The target is a KTSC domain-containing protein from the Bacteroidota/Chlorobiota group.

Target sequence: MSKEVDSYKLGNIQVIISETDDPNKFNVDCNDGTYHSEFTVRKYEYENYKRHMNQKIKNGYKAQYEEESGDSDNA

Starting nanobody, numbered sequentially along the chain: DVQLQESGGGLVQAGGSLRLSCAASGSVDLALSAGWWRQAPGKEREFVARIINGDFKILADSVKGRFTISIDSAENTLALQMNRLKPEDTAVYYCFAYDGRRYWGQGTQVTVSS

Folding the sequences together gives this model.
């Protein structure tokens, strides 16, 4: 059973932070209505480096949409 | 040249599981960005799952909670664990990688019978 610690939006991306069975880690659940992402982060990093984590989330979604073309460049 | 080789496809009953693998030949590092797309007959190719820098995972809503993507950096192989399979998961599954260039595998068939 996990407890929600925080929730917020990064543009269209809903982010939910919750506790895990590891007392030193949070779960990060991201969803923009089309794609879902989920990972863990150390509580120290969340508490002290949240802007970096949020930028990583935004960069990951941006890369996903940019690479969604599906065209192959290899022969 | 870089080649991506999928394996692990097959026929399975609904509710069952399959594990797909993708191995790269050549110099591409799957840990940078790699994933899976699928295409069912008569449908457009559909995104399934992707992993970036070995840790940031993205999944389509339709497979969330059922599929798990992972990478073995030592073996340079990508895996997709597919659980609680449904007939609608039936498709050809393509391995995809990106390292500044886009790479595609030839596909492996997954068929889920009811």
């Amino acid at each position: 059973m996990s407890k929600e610690v925080d929730s917020y939006k990064l543009g269209n991306i809903q982010v939910i932070i919750s506790e895990t069975d590891d007392p030193n880690k949070f779960n990060v659940d991201c969803n923009d209505g089309t794609y879902h992402s989920e990972f863990t982060v150390r509580k120290y990093e969340y508490e002290n480096y949240k802007r970096h984590m949020n930028q990583k989330i935004k960069n990951g979604y941006k890369a996903q949409y940019e690479e969604e073309s599906g065209d192959s460049d290899n022969a | 040249d870089v080649q991506l080789q999928e394996s692990g496809g097959g026929l399975v009953q609904a509710g069952g599981s399959l594990r797909l693998s993708c191995a790269a030949s050549g110099s591409v590092d799957l840990a940078l960005s790699a994933g899976w797309w699928r295409q069912a007959p008569g449908k457009e190719r559909e995104f399934v799952a992707r992993i970036i820098n070995g840790d940031f995972k993205i999944l389509a809503d339709s497979v969330k909670g059922r599929f798990t993507i992972s990478i073995d950096s030592a073996e340079n192989t990508l895996a997709l664990q597919m659980n609680r399979l449904k007939p609608e998961d039936t498709a050809v599954y393509y391995c995809f990688a990106y390292d500044g260039r886009r790479y595609w595998g030839q596909g492996t068939q997954v068929t889920v019978s009811s």

All structures and binding effects described here are computed, and none has been measured.

Step 1 introduces Y103F in the binder's CDR3 and leaves predicted binding essentially unchanged. The mutation removes a ring hydroxyl, but the model cannot place the nanobody reliably with either residue. The starting design is kept.

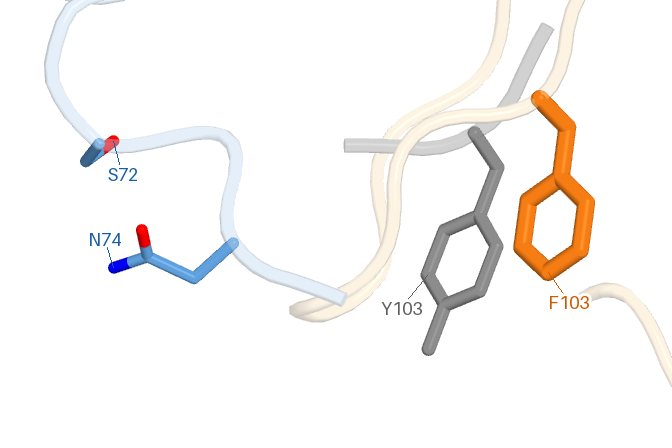
Y103F near target Ser72 and Asn74, with the old side chain in gray, the new one in orange and target residues in blue. Dashes in these pictures mark polar contacts in a single prediction; the discussion ignores those that don't recur across predictions.

In step 2, Y98F, also in CDR3, makes no appreciable difference to predicted binding. The placement remains uncertain, so no contact can be assigned to either ring, and the mutation is dropped.

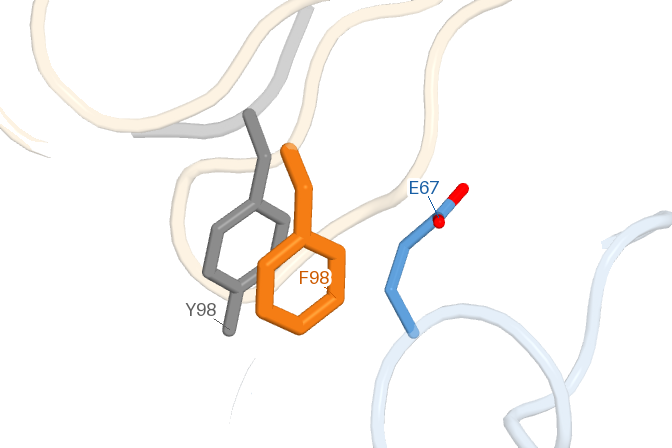
Y98F with target Glu67.

Step 3 makes F56W in CDR2, which is predicted to improve binding. A defined complex now emerges, with binder Trp56 hydrogen bonding to target Ser37 and resting against Ser37, Phe39, Lys56, Ile57 and Gly60. The larger ring, with its NH donor, plausibly anchors the loop between the target's strand and helix. This becomes the best design so far.

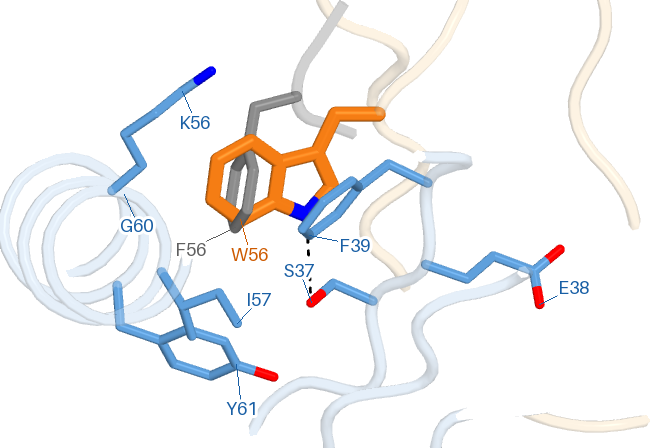
F56W among target Ser37, Phe39, Lys56, Ile57 and Gly60.

K57Y, in step 4, is predicted to weaken binding. Binder Lys57 forms a main-chain hydrogen bond with target Glu38, whereas the tyrosine variant has no dependable placement. Tyrosine has the same backbone groups, so that bond alone does not explain the loss. Lysine stays.

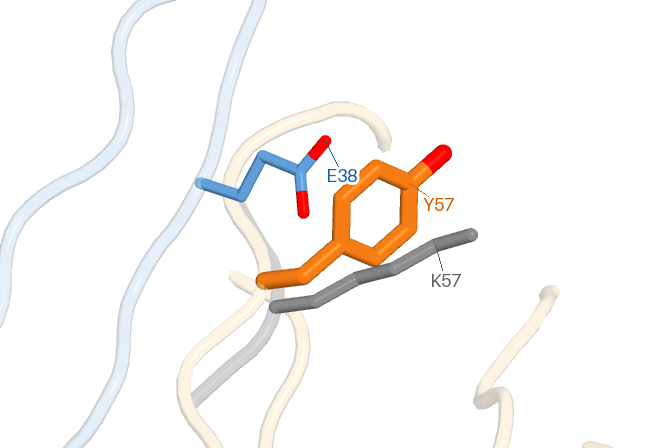
K57Y beside target Glu38.

With D55W in step 5, the design is much less likely to bind, by the model. Binder Asp55 in CDR2 lies against target Phe39, and with tryptophan there the complex is no longer well defined. Added bulk or lost charge could be responsible, and aspartate is retained.

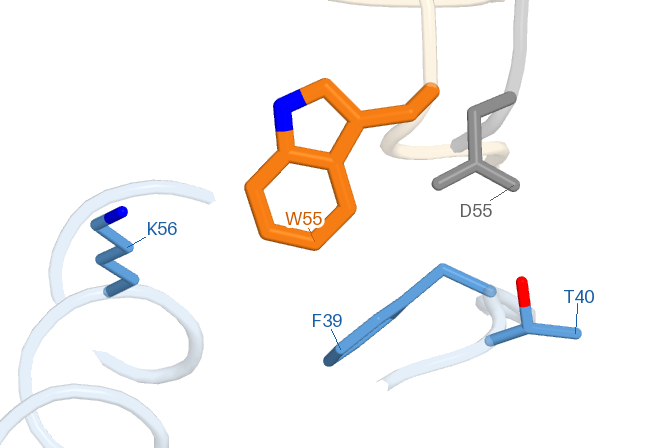
D55W near target Phe39, Thr40 and Lys56.

Step 6 combines A31G in CDR1 with W56M and is predicted to strengthen binding greatly. Neither alanine nor glycine at binder position 31 touches the target consistently. Met56 keeps contact with target Phe39 and Lys56 but gives up tryptophan's other interactions, and binder Ile58 leaves target Ser37. Meanwhile, binder Asp55 gains a salt bridge to target Lys56, and framework Asp61 a hydrogen bond to target Asn31. The slimmer, flexible methionine may let these polar pairs form, although this step cannot separate the mutations. Both are carried forward.

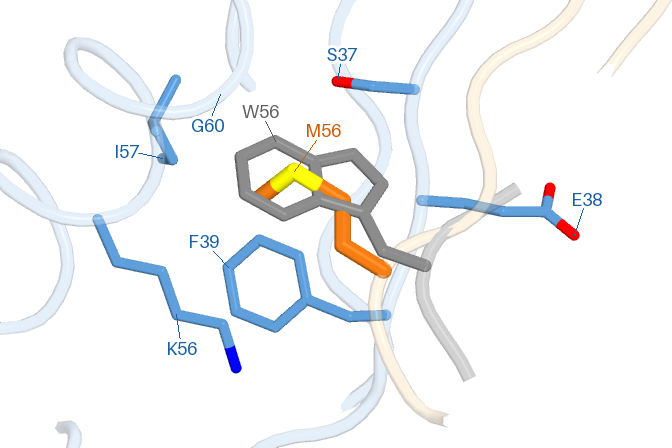
W56M among target Ser37, Phe39, Lys56, Ile57 and Gly60.

In step 7, K57T is predicted to impair binding severely. Binder Thr57 preserves the main-chain bond to target Glu38 and adds a backbone hydrogen bond to Ser37, but loses lysine's packing against Glu38. A long, positive side chain may suit this acidic neighbor better, although no salt bridge is seen. The mutation is discarded.

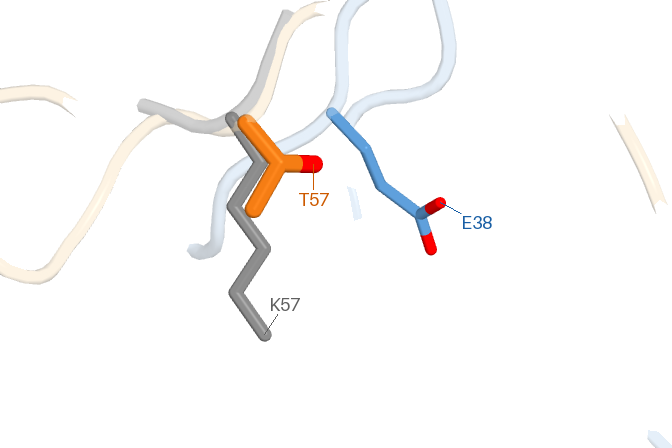
K57T beside target Glu38.

Step 8 applies M56W while keeping Gly31, and predicted binding weakens. Tryptophan recovers its broad contacts and its hydrogen bond to target Ser37, and binder Ile58 touches Ser37 again. However, the links from binder Asp55 to target Lys56 and from binder Asp61 to target Asn31 disappear. This isolates a benefit of methionine, which is kept, and suggests that these polar links outweigh the extra packing.

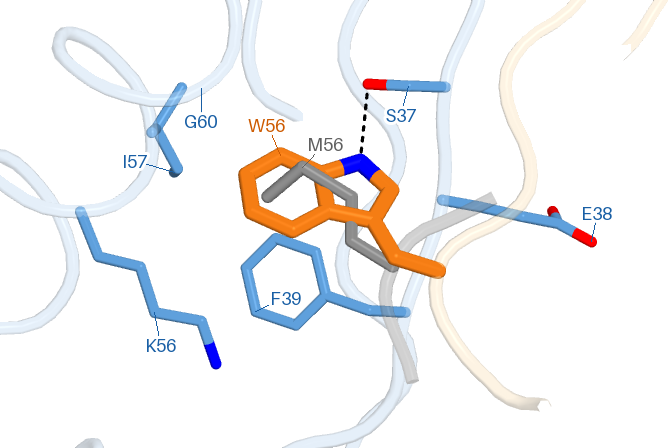
M56W among target Ser37, Phe39, Lys56, Ile57 and Gly60.

Together, M56W and K57T in step 9 make binding far less likely, by the model. Binder Trp56 contacts target Ser37 and Phe39, while Thr57 holds only the main-chain bond to Glu38. Binder Asp55 trades its salt bridge for contact with target Phe39 and hydrogen bonds to Thr40, and binder Asp61 loses target Asn31. Each mutation is also unfavorable alone, and neither is adopted.

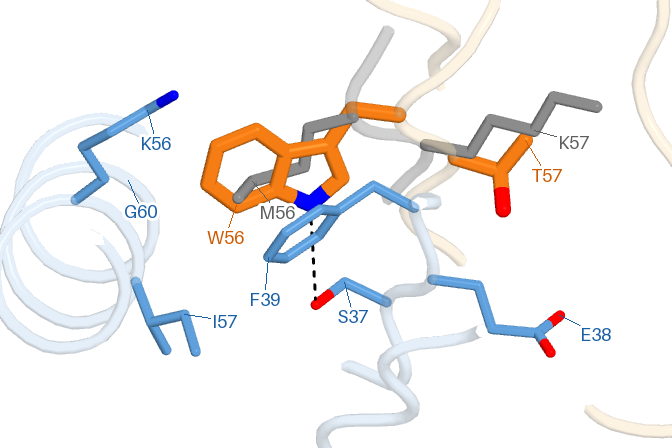
M56W and K57T with target Ser37, Glu38, Phe39 and Lys56.

Step 10 pairs R50P with D55G, both in CDR2, and is predicted to weaken binding sharply. Binder Arg50 had offered a hydrogen bond to target Gln64 and a salt bridge to Glu67, and Asp55 a salt bridge to target Lys56. Proline and glycine can supply none of these side-chain interactions, and the model finds no reliable arrangement. The pair is rejected, with each mutation's share unresolved.

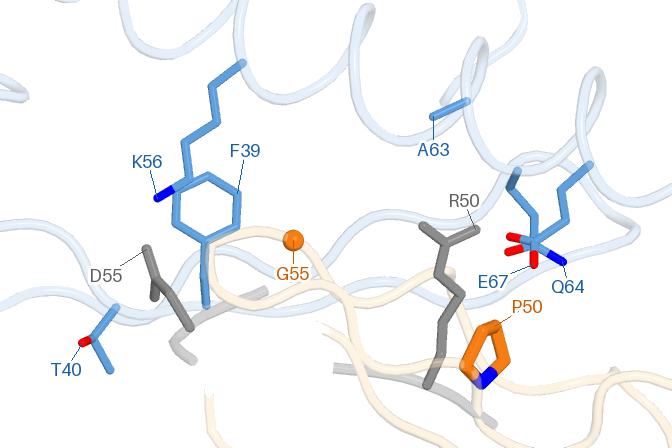
R50P and D55G laid onto the earlier design's pose, with target Lys56, Gln64 and Glu67.

M56F and K57T, in step 11, are predicted to impair binding heavily. Binder Phe56 lies against target Ser37, Phe39, Ile57, Gly60 and Tyr61 but loses Lys56. Binder Thr57 makes a backbone hydrogen bond to target Ser37 and no longer engages Glu38. Since K57T alone is very costly, phenylalanine's own effect is unclear. The best design so far is unchanged.

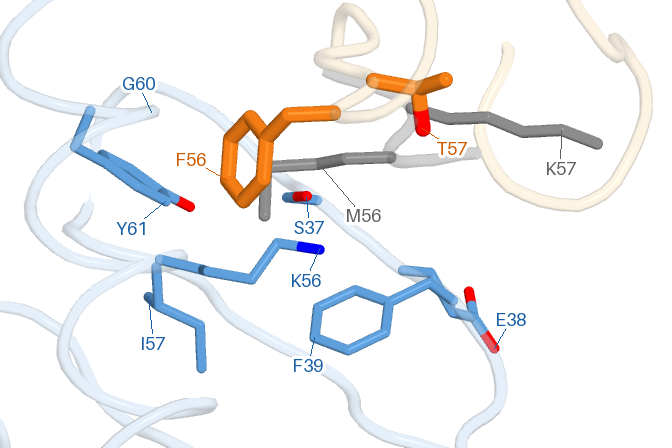
M56F and K57T with target Ser37, Glu38, Phe39, Lys56 and Tyr61.

Step 12 makes I52L in CDR2, and the design is more likely to bind, by the model. Isoleucine only grazes target Gly60, whereas leucine brushes both Gly60 and Ala63, and binder Met56 gains contact with target Ser37. Leucine branches farther from the backbone and may fit better over these small helix residues, though such light contacts are only a partial explanation. Leu52 joins the best design so far.

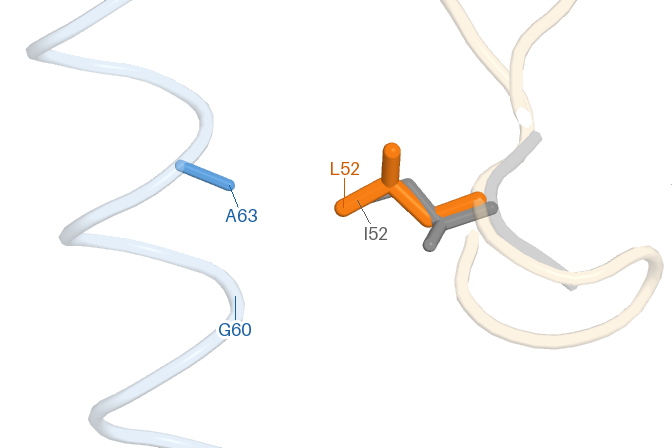
I52L facing target Gly60 and Ala63.

In step 13, I58D is predicted to weaken binding markedly. Binder Ile58, in CDR2, nestles against target Tyr35 and Gln64, and with aspartate the placement becomes uncertain. Putting a charge into this packed site probably costs both hydration and nonpolar contact. Isoleucine remains.

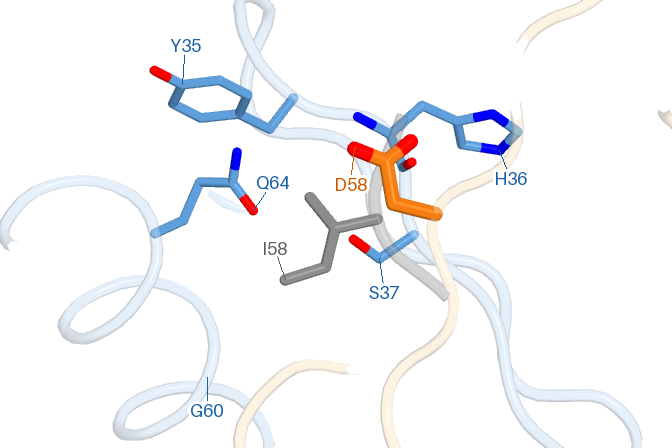
I58D near target Tyr35, Ser37 and Gln64.

Step 14 combines L52I with I58V, and predicted binding is strongly impaired. Binder Ile52 loses the light touch on target Ala63, undoing step 12, while Val58 still meets target Tyr35 and Gln64. The shorter valine may fill that space less well, but it is not tested alone, and the contacts do not account for so large a loss. Neither mutation is kept.

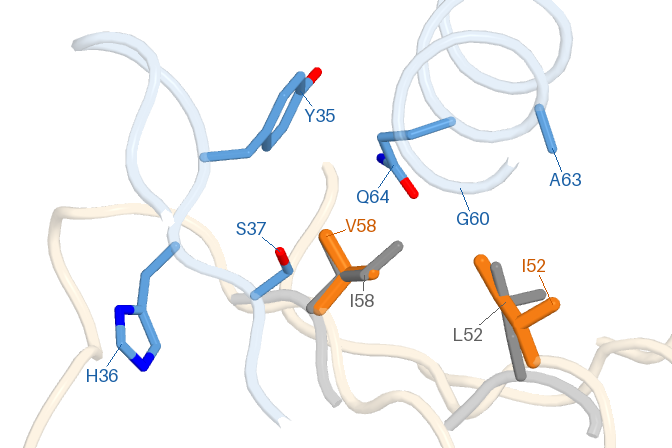
L52I and I58V with target Tyr35, Gly60, Ala63 and Gln64.

With K57H and L59V in step 15, binding is less likely, by the model. These CDR2 positions keep their main-chain bonds to target Glu38 and His36, respectively, and Val59 adds packing against His36. Binder Asp61, however, loses its hydrogen bond to target Asn31, perhaps through a small shift along the strand. The cost cannot be assigned to either mutation, and both are dropped.

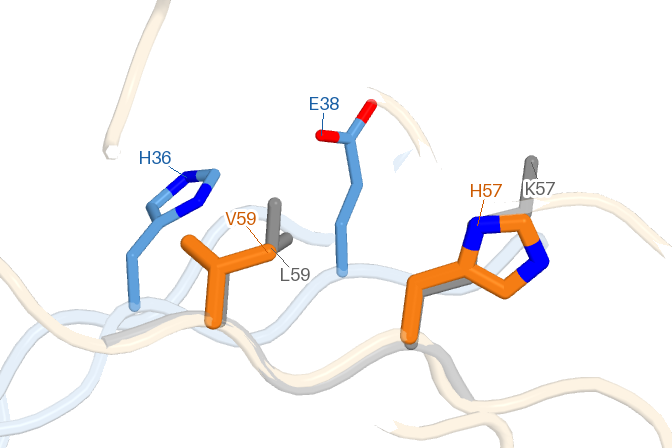
K57H and L59V beside target Glu38 and His36.

D55F, in step 16, is predicted to weaken binding greatly. The new ring meets target Phe39 but cannot replace the salt bridge to target Lys56. Binder Met56 also leaves target Phe39 and Lys56 for Tyr61, so the ring appears to displace its neighbor as well as remove a useful charge. Asp55 stays.

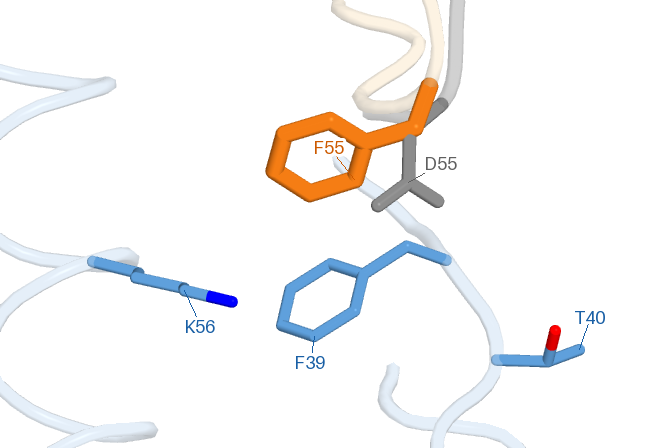
D55F near target Phe39, Thr40 and Lys56.

Step 17 tests R50P alone, which makes binding much less likely, by the model. The hydrogen bond from binder Arg50 to target Gln64 is lost, and no well-defined complex remains. Proline also lacks a backbone NH and may distort the base of CDR2, so the damage need not reflect the lost contact alone. Arginine is retained.

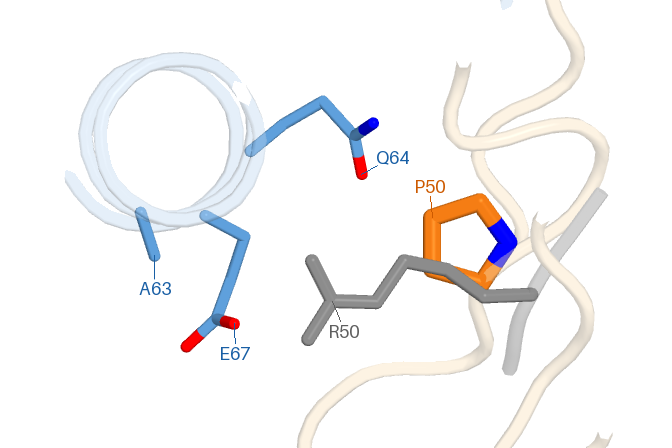
R50P near target Ala63, Gln64 and Glu67.

In step 18, D55Y with I58Y is predicted to impair binding substantially. Binder Tyr55 exchanges the salt bridge for contact with target Phe39. Binder Tyr58 leaves target Tyr35, lies against Ser37, Gly60, Tyr61 and Gln64, and hydrogen bonds to the backbone of Gly60 and Tyr61. Binder Arg50 and Lys57 gain contacts with target Gln64 and Ser37, respectively, but Met56 loses target Ser37, and Asp61 loses its bonds to target Asn31 and Thr34. The rings seem to rearrange the interface, with their separate effects unknown, and are not adopted.

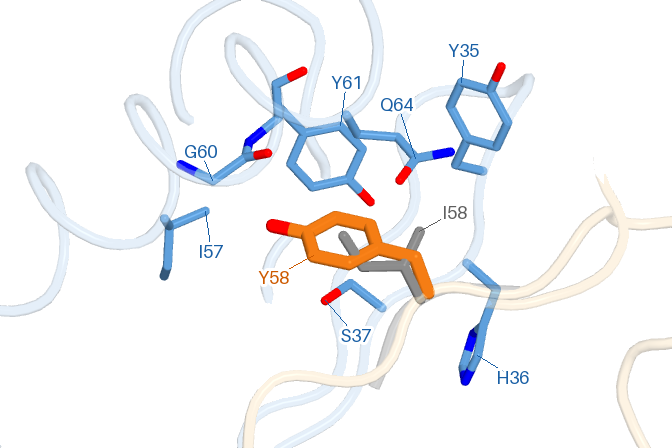
D55Y and I58Y with target Tyr35, Phe39, Lys56, Tyr61 and Gln64.

The best design overall comes from step 12 and carries A31G, I52L and F56M. It has a confidently modelled interface and is predicted to bind far better than the start.

Final sequence: DVQLQESGGGLVQAGGSLRLSCAASGSVDLGLSAGWWRQAPGKEREFVARILNGDMKILADSVKGRFTISIDSAENTLALQMNRLKPEDTAVYYCFAYDGRRYWGQGTQVTVSS

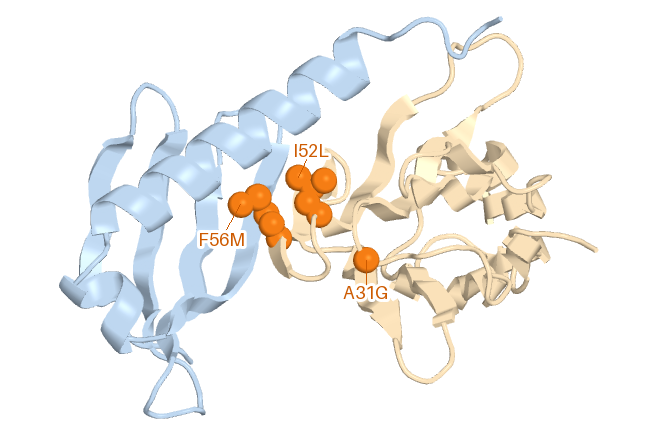
The final complex, with the target in pale blue, the binder in pale orange and side chains that differ from the start as orange spheres.

For this target, the predictions favor a CDR2 that pairs with the exposed strand while its side chains reach the adjacent helix. Binder Lys57 and Leu59 make main-chain bonds to target Glu38 and His36, and Asp61 extends the attachment to Thr34 and Asn31. Binder position 55 favors an acidic residue for target Lys56, position 56 a flexible methionine against Phe39, and position 57 a long, basic lysine. Leucine suits binder position 52, isoleucine position 58 against target Tyr35 and Gln64, and arginine position 50 as a donor to Gln64.

Around this core, in positions left untested, binder Trp37 contacts target Glu68, Phe47 meets target Tyr35 and Gln64, and Lys64 touches target His36. Binder Arg102 in CDR3 forms salt bridges with target Glu67 and Asp71.

The predictions argue against aromatic residues at binder position 55, threonine or tyrosine at 57, aspartate at 58 and proline at 50. Broader packing is not favored when it comes at the expense of the polar links made by binder Asp55 and Asp61.